The target was a HicA family toxin from a bacterial type II toxin-antitoxin system.

Target sequence: MSGHHPPLSCAQVKSILKKLGFEPQPQKGTSHEHWKKRENGQLFKVTVDCPKQPFSHDLIRYMARQAGVTVKQFYDALRD

Starting antibody Fv, numbered sequentially along its heavy (H:) and light (L:) chains: VH: QVQLQESGPGLVKPSQTLSLTCSFSGFSINSGYIQVGWIRQPSGKGLEWLAYIFTNDVITYNPSLKSRLTISKDTSKNQVSLKITSVTAADTAVYFCARLGLRGIDYWGQGTLVTVSS VL: DIQMTQSTSSLSASVGDRVTITCRASQRIDDELAWYQQKPGKAVKLLIYYASKLYSGVPSRFSGSGSGTDYTLTISSLQQEDFATYFCQQSYSQPYTFGQGTKLEIK

The predicted pose of the binder on its target:
């Protein structure tokens, strides 16, 4: 199972972001949801476009870059 | 057609601030799943990424240089700018603007040489 | 930081040759590796992503392989336009570091 990274639903991504310490931001009139975390003086912001679920590996890599973590760390948060 | 072009000073004196501008066309910095930023190549040495800025304004800096770097974007002008403070001879390099897509750095500028000389 | 090492800085070959270029990461990078081609006066080109995937528009004579820490770029039958500098980059962990490059020269 090493290296297997299945597509994720919007609910799964939100669960990951919560476990990584992100909080959802208020939003109006868009399908994009913004999640923010400040850590060690740095702002991280992840944009979650739920209509694009299930998120491909490419989009998961993009969200992990925004979160400042590796893809491995991103998926590990789902299992924790 | 996606294009990126660097503009820089050519020559900078030690201790001054190096300012670079990337002008691009064929895409918007605020659309798609991209980062835009800067990579440099000192003469006879390898490539070093410096900073990227995301479509949602999140910034990543190379940690070894973070205290001297500032990246910014101007969406209305299709530009991304980089400043490097307190330059030394070690900052002499060809500087590239680059677009990081989903799968890799899919578009690069031609590069601009910056020489730091006393 | 993850260090990327291309142990060969220069390689000589002839048109028609099979050429391999190697890249080693200082830790496992889970195939998060890309190969780039750099020629003087031309824009750098992305050749291979995710260690083995051919980027759109790249000739099929280019291929990538490897896993863990050890990766290779192969050109199966070298063409005149393939004389260039090749470098790898890991995208596993920021900062996304590059190899030092391997210059492929005409023999």
């Amino acid at each position: 199972m090493s290296g297997h990274h299945p597509p994720l639903s919007c609910a799964q991504v939100k669960s990951i972001l919560k476990k990584l310490g992100f909080e959802p931001q208020p939003q109006k009139g868009t399908s994009h949801e913004h999640w923010k975390k400040r850590e060690n003086g740095q702002l991280f912001k992840v944009t979650v476009d739920c209509p694009k679920q299930p998120f491909s590996h490419d989009l998961i890599r993009y969200m992990a870059r925004q979160a400042g973590v590796t893809v491995k760390q991103f998926y590990d948060a789902l299992r924790d | 057609q996606v294009q990126l072009q660097e503009s820089g000073p050519g020559l900078v004196k030690p201790s001054q601030t190096l300012s670079l501008t990337c002008s691009f066309s064929g895409f918007s910095i605020n659309s798609g799943y991209i980062q835009v930023g800067w990579i440099r190549q000192p003469s006879g040495k390898g490539l070093e990424w410096l900073a990227y800025i995301f479509t949602n304004d999140v910034i990543t800096y190379n940690p070894s240089l973070k205290s001297r770097l500032t990246i910014s974007k101007d969406t209305s002008k299709n530009q991304v700018s980089l400043k490097i403070t307190s330059v030394t001879a070690a900052d002499t390099a060809v500087y590239f603007c680059a677009r990081l897509g989903l799968r890799g750095i899919d578009y690069w500028g031609q590069g601009t040489l910056v020489t730091v000389s006393s | 930081d993850i260090q990327m090492t291309q142990s060969t800085s220069s390689l000589s070959a002839s048109v028609g040759d099979r050429v391999t270029i190697t890249c080693r990461a200082s830790q496992r990078i889970d195939d998060e590796l890309a190969w780039y081609q750099q020629k003087p006066g031309k824009a750098v080109k992305l050749l291979i992503y995710y260690a083995s995937k051919l980027y759109s528009g790249v000739p099929s004579r280019f291929s990538g392989s490897g896993s863990g820490t050890d990766y290779t770029l192969t050109i199966s039958s070298l063409q005149q336009e393939d004389f260039a500098t090749y470098f790898c980059q890991q995208s596993y962990s920021q900062p996304y570091t590059f190899g030092q490059g391997t210059k492929l020269e005409i023999k």

All structures and binding outcomes described here were computed predictions, and none came from an experiment.

The substitution H:Leu102 to Ile, made in the starting design, was predicted to be strongly deleterious. In the parent, this CDR-H3 leucine lay against the target's Asp58 and Tyr62, whereas the candidate could not be placed on the target with confidence. Isoleucine is the same size as leucine but branches closer to the backbone, so the difficulty was probably one of shape.

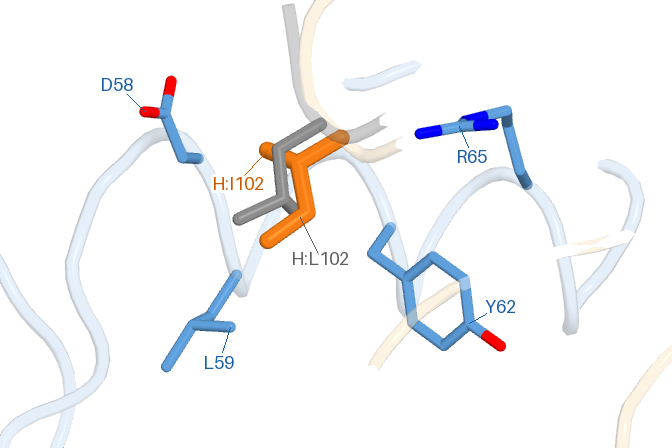
H:Leu102 to Ile near target Asp58, Leu59, Tyr62 and Arg65, with the old side chain gray, the new one orange and the target's residues blue. These views use one predicted model apiece and draw its polar contacts as dashes; the description keeps to bonds found in a majority of the models.

A candidate combining H:Tyr33 to Asn, H:Phe54 to Ser and H:Val58 to Glu was also predicted to be strongly deleterious. On the target, the tyrosine had covered Leu59 and Tyr62, the phenylalanine had met Tyr62, Arg65 and Gln66, and the valine had touched Lys45. No reliable binding mode remained. Turning three nonpolar contacts polar may have removed too much packing surface, although no single substitution could be blamed.

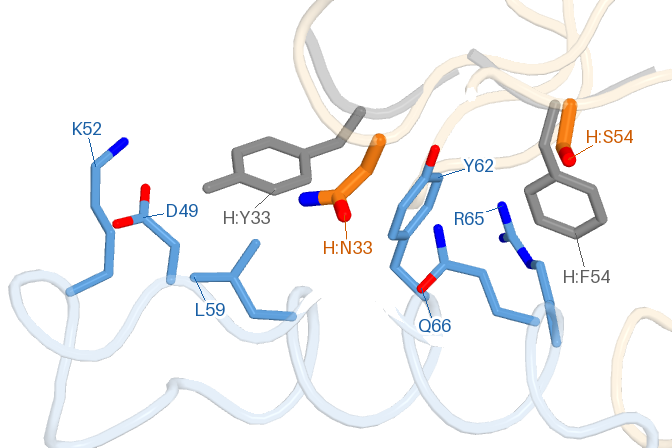
H:Tyr33 to Asn and H:Phe54 to Ser, overlaid on the parent's pose near target Leu59, Tyr62, Arg65 and Gln66.

Tried alone, H:Tyr33 to Val was predicted to be severely deleterious. Without the CDR-H1 ring against the target's Leu59 and Tyr62, the arrangement of the complex became uncertain. A short, branched side chain presumably could not span this patch, despite being hydrophobic. The starting design remained the parent.

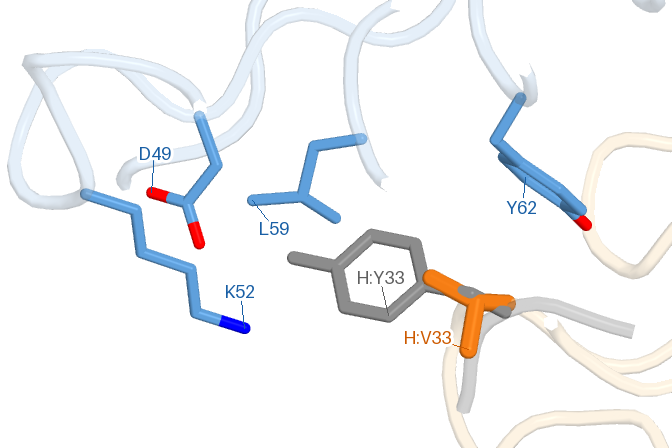
H:Tyr33 to Val, shown with target Asp49, Lys52, Leu59 and Tyr62.

H:Gln35 to Glu was predicted to be beneficial, and this candidate became the parent. The CDR-H1 glutamine had only grazed the target's Arg65, but glutamate formed a salt bridge with it. Because the two side chains are nearly identical in shape, the gain most likely came from placing a negative charge beside the positive guanidinium group.

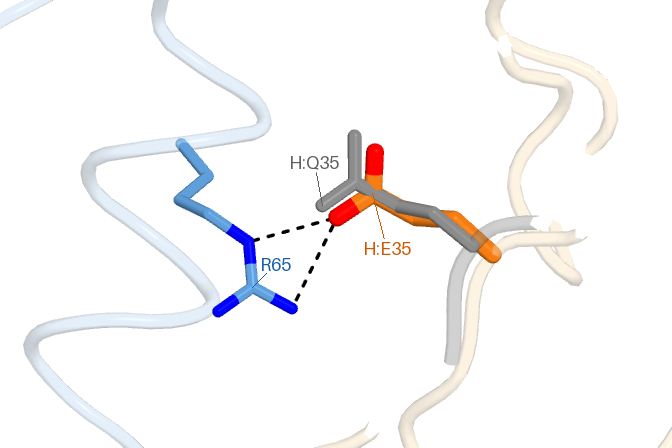
H:Gln35 to Glu beside target Arg65.

Together, H:Val58 to Leu, H:Leu102 to Pro and L:Ser91 to Lys were predicted to be neutral and were not kept. The new leucine exchanged contact with target Lys45 for Phe44 and Gln66. The proline still touched target Asp58 but gave up Leu59, Tyr62 and a backbone hydrogen bond to Arg61. In CDR-L3, the lysine lost the serine's hydrogen bond to target Arg61 and brought a positive charge near Arg65. Gains and losses may have cancelled.

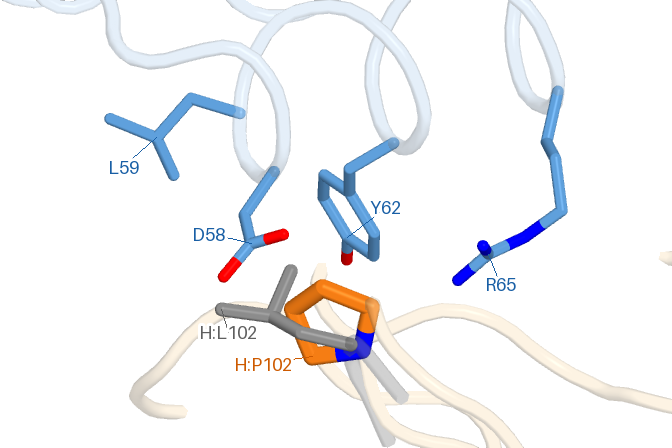
H:Leu102 to Pro, shown with target Asp58, Leu59, Tyr62 and Arg65.

The prediction for H:Glu35 to Tyr was strongly deleterious. The substitution removed the acid that had paired with target Arg65, and no dependable complex emerged. Since uncharged glutamine had supported a defined interface, the bulk of the ring probably added to the cost of losing the charge.

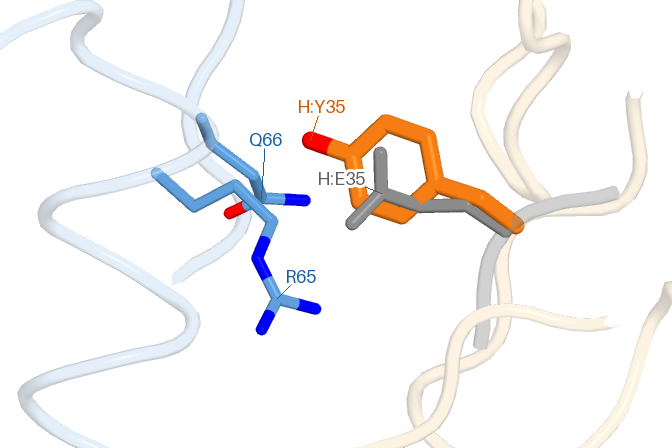
H:Glu35 to Tyr beside target Arg65 and Gln66.

The combination of H:Thr55 to Ser, H:Val58 to Met and L:Tyr92 to Pro was predicted to be beneficial and became the new parent. In CDR-H2, serine made a hydrogen bond to target Tyr62, which threonine had scarcely reached, while methionine kept the contact with target Lys45 and added Phe44 and Gln66. In CDR-L3, proline lay against target Arg65, Val69 and Thr70, where tyrosine had met only Thr70.

Elsewhere, new hydrogen bonds included those from H:Lys66 to the backbone of target Gly41 and from L:Asp30 to target Thr70, while others, such as that from L:Tyr50 to target Asp58, were lost. Broader packing plausibly explained the gain, but the credit belonged to the three substitutions as a set.

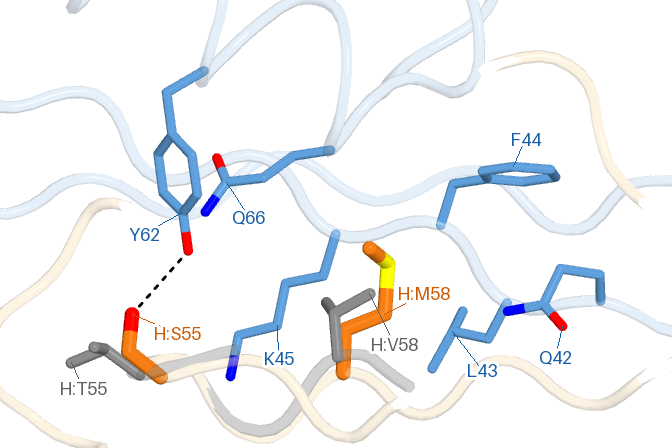
H:Val58 to Met and H:Thr55 to Ser near target Phe44, Lys45, Tyr62 and Gln66.

A candidate carrying H:Thr60 to Lys, H:Leu102 to Glu and L:Tyr50 to Glu was predicted to be deleterious. H:Lys60 formed hydrogen bonds to target Gln42 and the Leu43 backbone, and L:Glu50 made a salt bridge with target Arg61. However, H:Glu102 lost the leucine's contact with target Tyr62 and sat against Asp58, another acid. Three hydrogen bonds involving backbone atoms also disappeared elsewhere. These costs may have outweighed the new polar contacts, and the parent was retained.

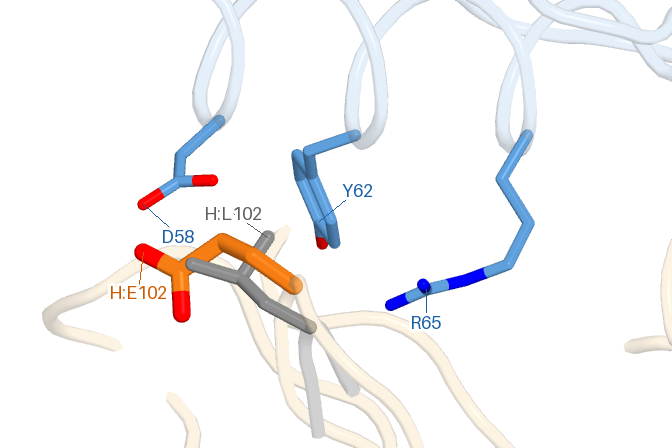
H:Leu102 to Glu, shown with target Asp58, Tyr62 and Arg65.

L:Gln94 to Leu was predicted to be beneficial and was carried forward. The CDR-L3 glutamine had rested on target Phe44, and leucine covered both Phe44 and Gln42. A nonpolar side chain probably suited this aromatic strand surface better than an amide, which is costly to remove from water. The gain came despite the loss of hydrogen bonds from the H:Tyr33 backbone to target Arg65 and from L:Tyr50 to target Arg61.

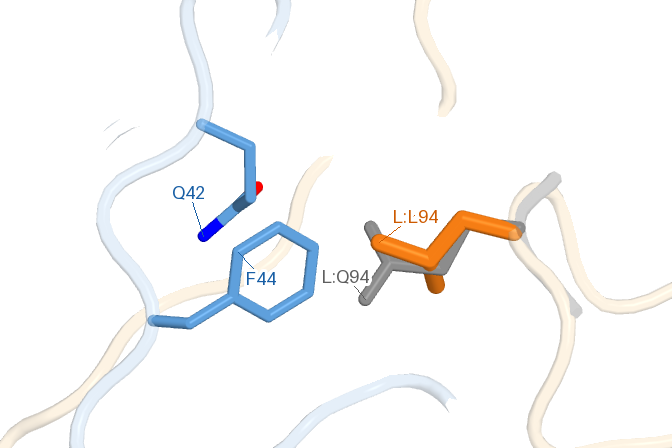
L:Gln94 to Leu beside target Gln42 and Phe44.

When H:Tyr33 to Val, H:Leu100 to Arg and L:Pro92 to Tyr were combined, the predicted effect was deleterious. Valine kept contact with target Tyr62 but lost Leu59 and a hydrogen bond to Lys52. Arginine lay against target Arg65 as leucine had, now bringing like charges together. L:Tyr92 retained only target Thr70 from the proline's contacts, and L:Asp30 lost its hold on target Thr70 and Lys72. Any of the three substitutions could have contributed.

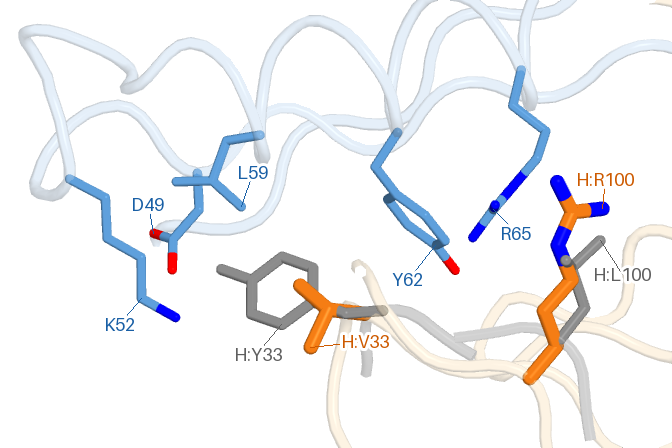
H:Tyr33 to Val and H:Leu100 to Arg near target Lys52, Leu59, Tyr62 and Arg65.

H:Glu35 to Gln, H:Met58 to Val and L:Pro92 to Tyr, each a return to the starting residue, were jointly predicted to be strongly deleterious. The salt bridge to target Arg65 vanished, H:Val58 reached only target Lys45, and L:Tyr92 reached only target Thr70. This supported the collective value of the charge pair and the wider packing, without showing how much each supplied.

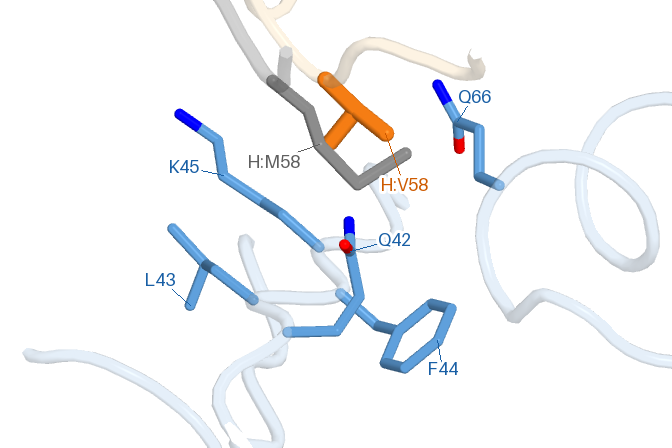
H:Met58 to Val, shown with target Gln42, Leu43, Phe44, Lys45 and Gln66.

H:Leu100 to Glu was predicted to be neutral and was not adopted. Glutamate preserved the leucine's packing against target Arg65 and added a salt bridge, but the neighbouring H:Gly101 lost its backbone hydrogen bond to that arginine. With H:Glu35 already supplying a countercharge, a second acid may have had little to add.

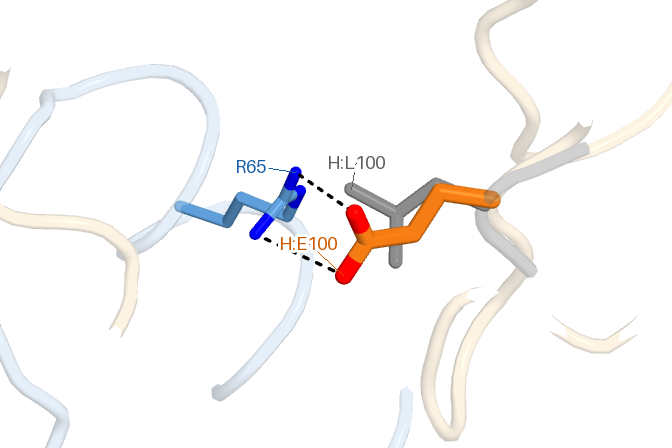
H:Leu100 to Glu beside target Arg65.

For H:Phe54 to Pro, the predicted outcome was deleterious. The phenylalanine had leaned on target Gln66, whereas proline made no consistent contact. Hydrogen bonds involving backbone atoms were also lost between H:Ile34 and target Tyr62, H:Ile59 and target Gln42, and H:Lys66 and target Gly41. Losses so widely spread suggested that proline had disturbed the backbone around CDR-H2 as well as removing a ring.

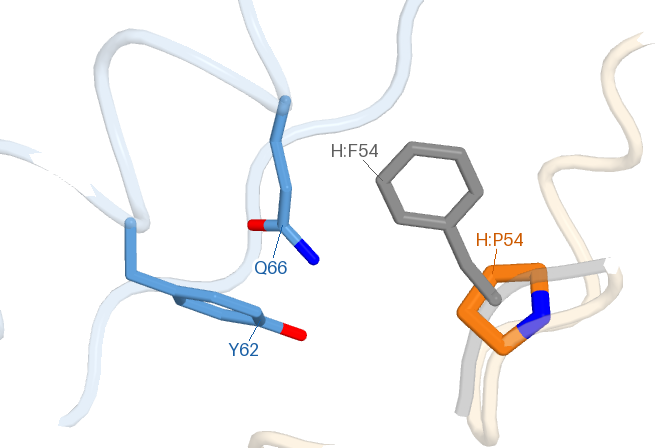
H:Phe54 to Pro near target Tyr62 and Gln66.

The substitution H:Tyr33 to Met was predicted to be neutral, leaving the parent in place. Methionine lost the hydrogen bond to target Lys52 but still covered Leu59 and Tyr62, reached Asp58 and made a backbone hydrogen bond to Arg65. Elsewhere, H:Arg103 lost its salt bridge with target Asp58. Set beside the valine result, this suggested that the position needed hydrophobic reach more than an aromatic ring.

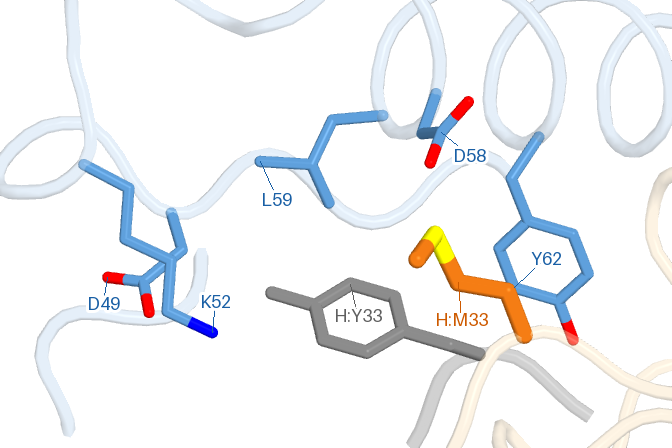
H:Tyr33 to Met, shown with target Lys52, Asp58, Leu59 and Tyr62.

H:Ser31 to Ala was likewise predicted to be neutral and was not retained. Neither residue made a lasting contact with the target, so removing the hydroxyl group presumably mattered little, even within CDR-H1.

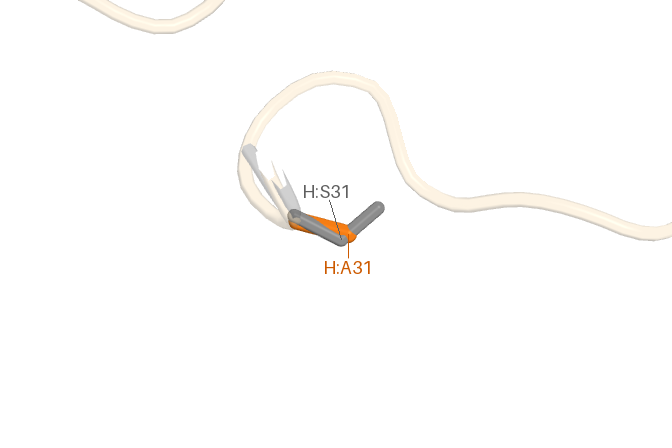
H:Ser31 to Ala, with no target residue near enough to be drawn.

A candidate with H:Met58 to Thr was predicted to be deleterious. Threonine touched target Lys45 but no longer reached Phe44 or Gln66, much like the similarly shaped valine. This substitution isolated a position previously changed only in combinations, and it suggested that the long, nonpolar methionine contributed in its own right.

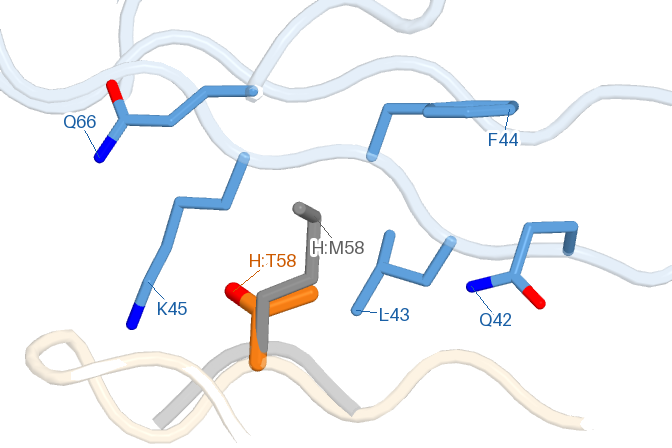
H:Met58 to Thr near target Phe44, Lys45 and Gln66.

The best design was therefore the parent carrying H:Gln35 to Glu, H:Thr55 to Ser, H:Val58 to Met, L:Tyr92 to Pro and L:Gln94 to Leu. Relative to the start, these substitutions were together predicted to be strongly beneficial, and the interface was modelled with confidence.

Final design: VH: QVQLQESGPGLVKPSQTLSLTCSFSGFSINSGYIEVGWIRQPSGKGLEWLAYIFSNDMITYNPSLKSRLTISKDTSKNQVSLKITSVTAADTAVYFCARLGLRGIDYWGQGTLVTVSS VL: DIQMTQSTSSLSASVGDRVTITCRASQRIDDELAWYQQKPGKAVKLLIYYASKLYSGVPSRFSGSGSGTDYTLTISSLQQEDFATYFCQQSPSLPYTFGQGTKLEIK

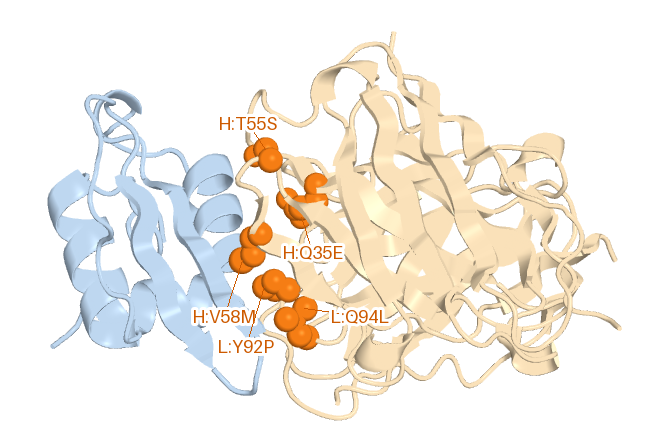
The final complex, with the target pale blue, the binder pale orange and the side chains that differ from the start as orange spheres.

Overall, the predictions favored a binder that matched the charges along one target helix and covered the nonpolar surfaces around them. H:Glu35 paired with target Arg65, L:Glu32 with target Arg61 and H:Arg103 with target Asp58, although only the first pair was tested directly. Around target Leu59 and Tyr62, the preference was for a long hydrophobic side chain, Tyr or Met, at H:33, and for Leu over Ile at H:102. The strand bearing target Phe44 favored Met at H:58 and Leu at L:94, with H:Phe54 against target Gln66 and the unvaried H:Asn56 hydrogen bonded to target Lys45 and Thr47. H:Ser55 and L:Pro92 were supported only as part of combinations.

The predictions argued against short, branched residues at H:33 and H:58, a bulky ring at H:35 and proline at H:54. Like charges beside target Asp58 or Arg65 appeared only in combinations, none of which improved on its parent, and a second acid at target Arg65 brought no further predicted benefit.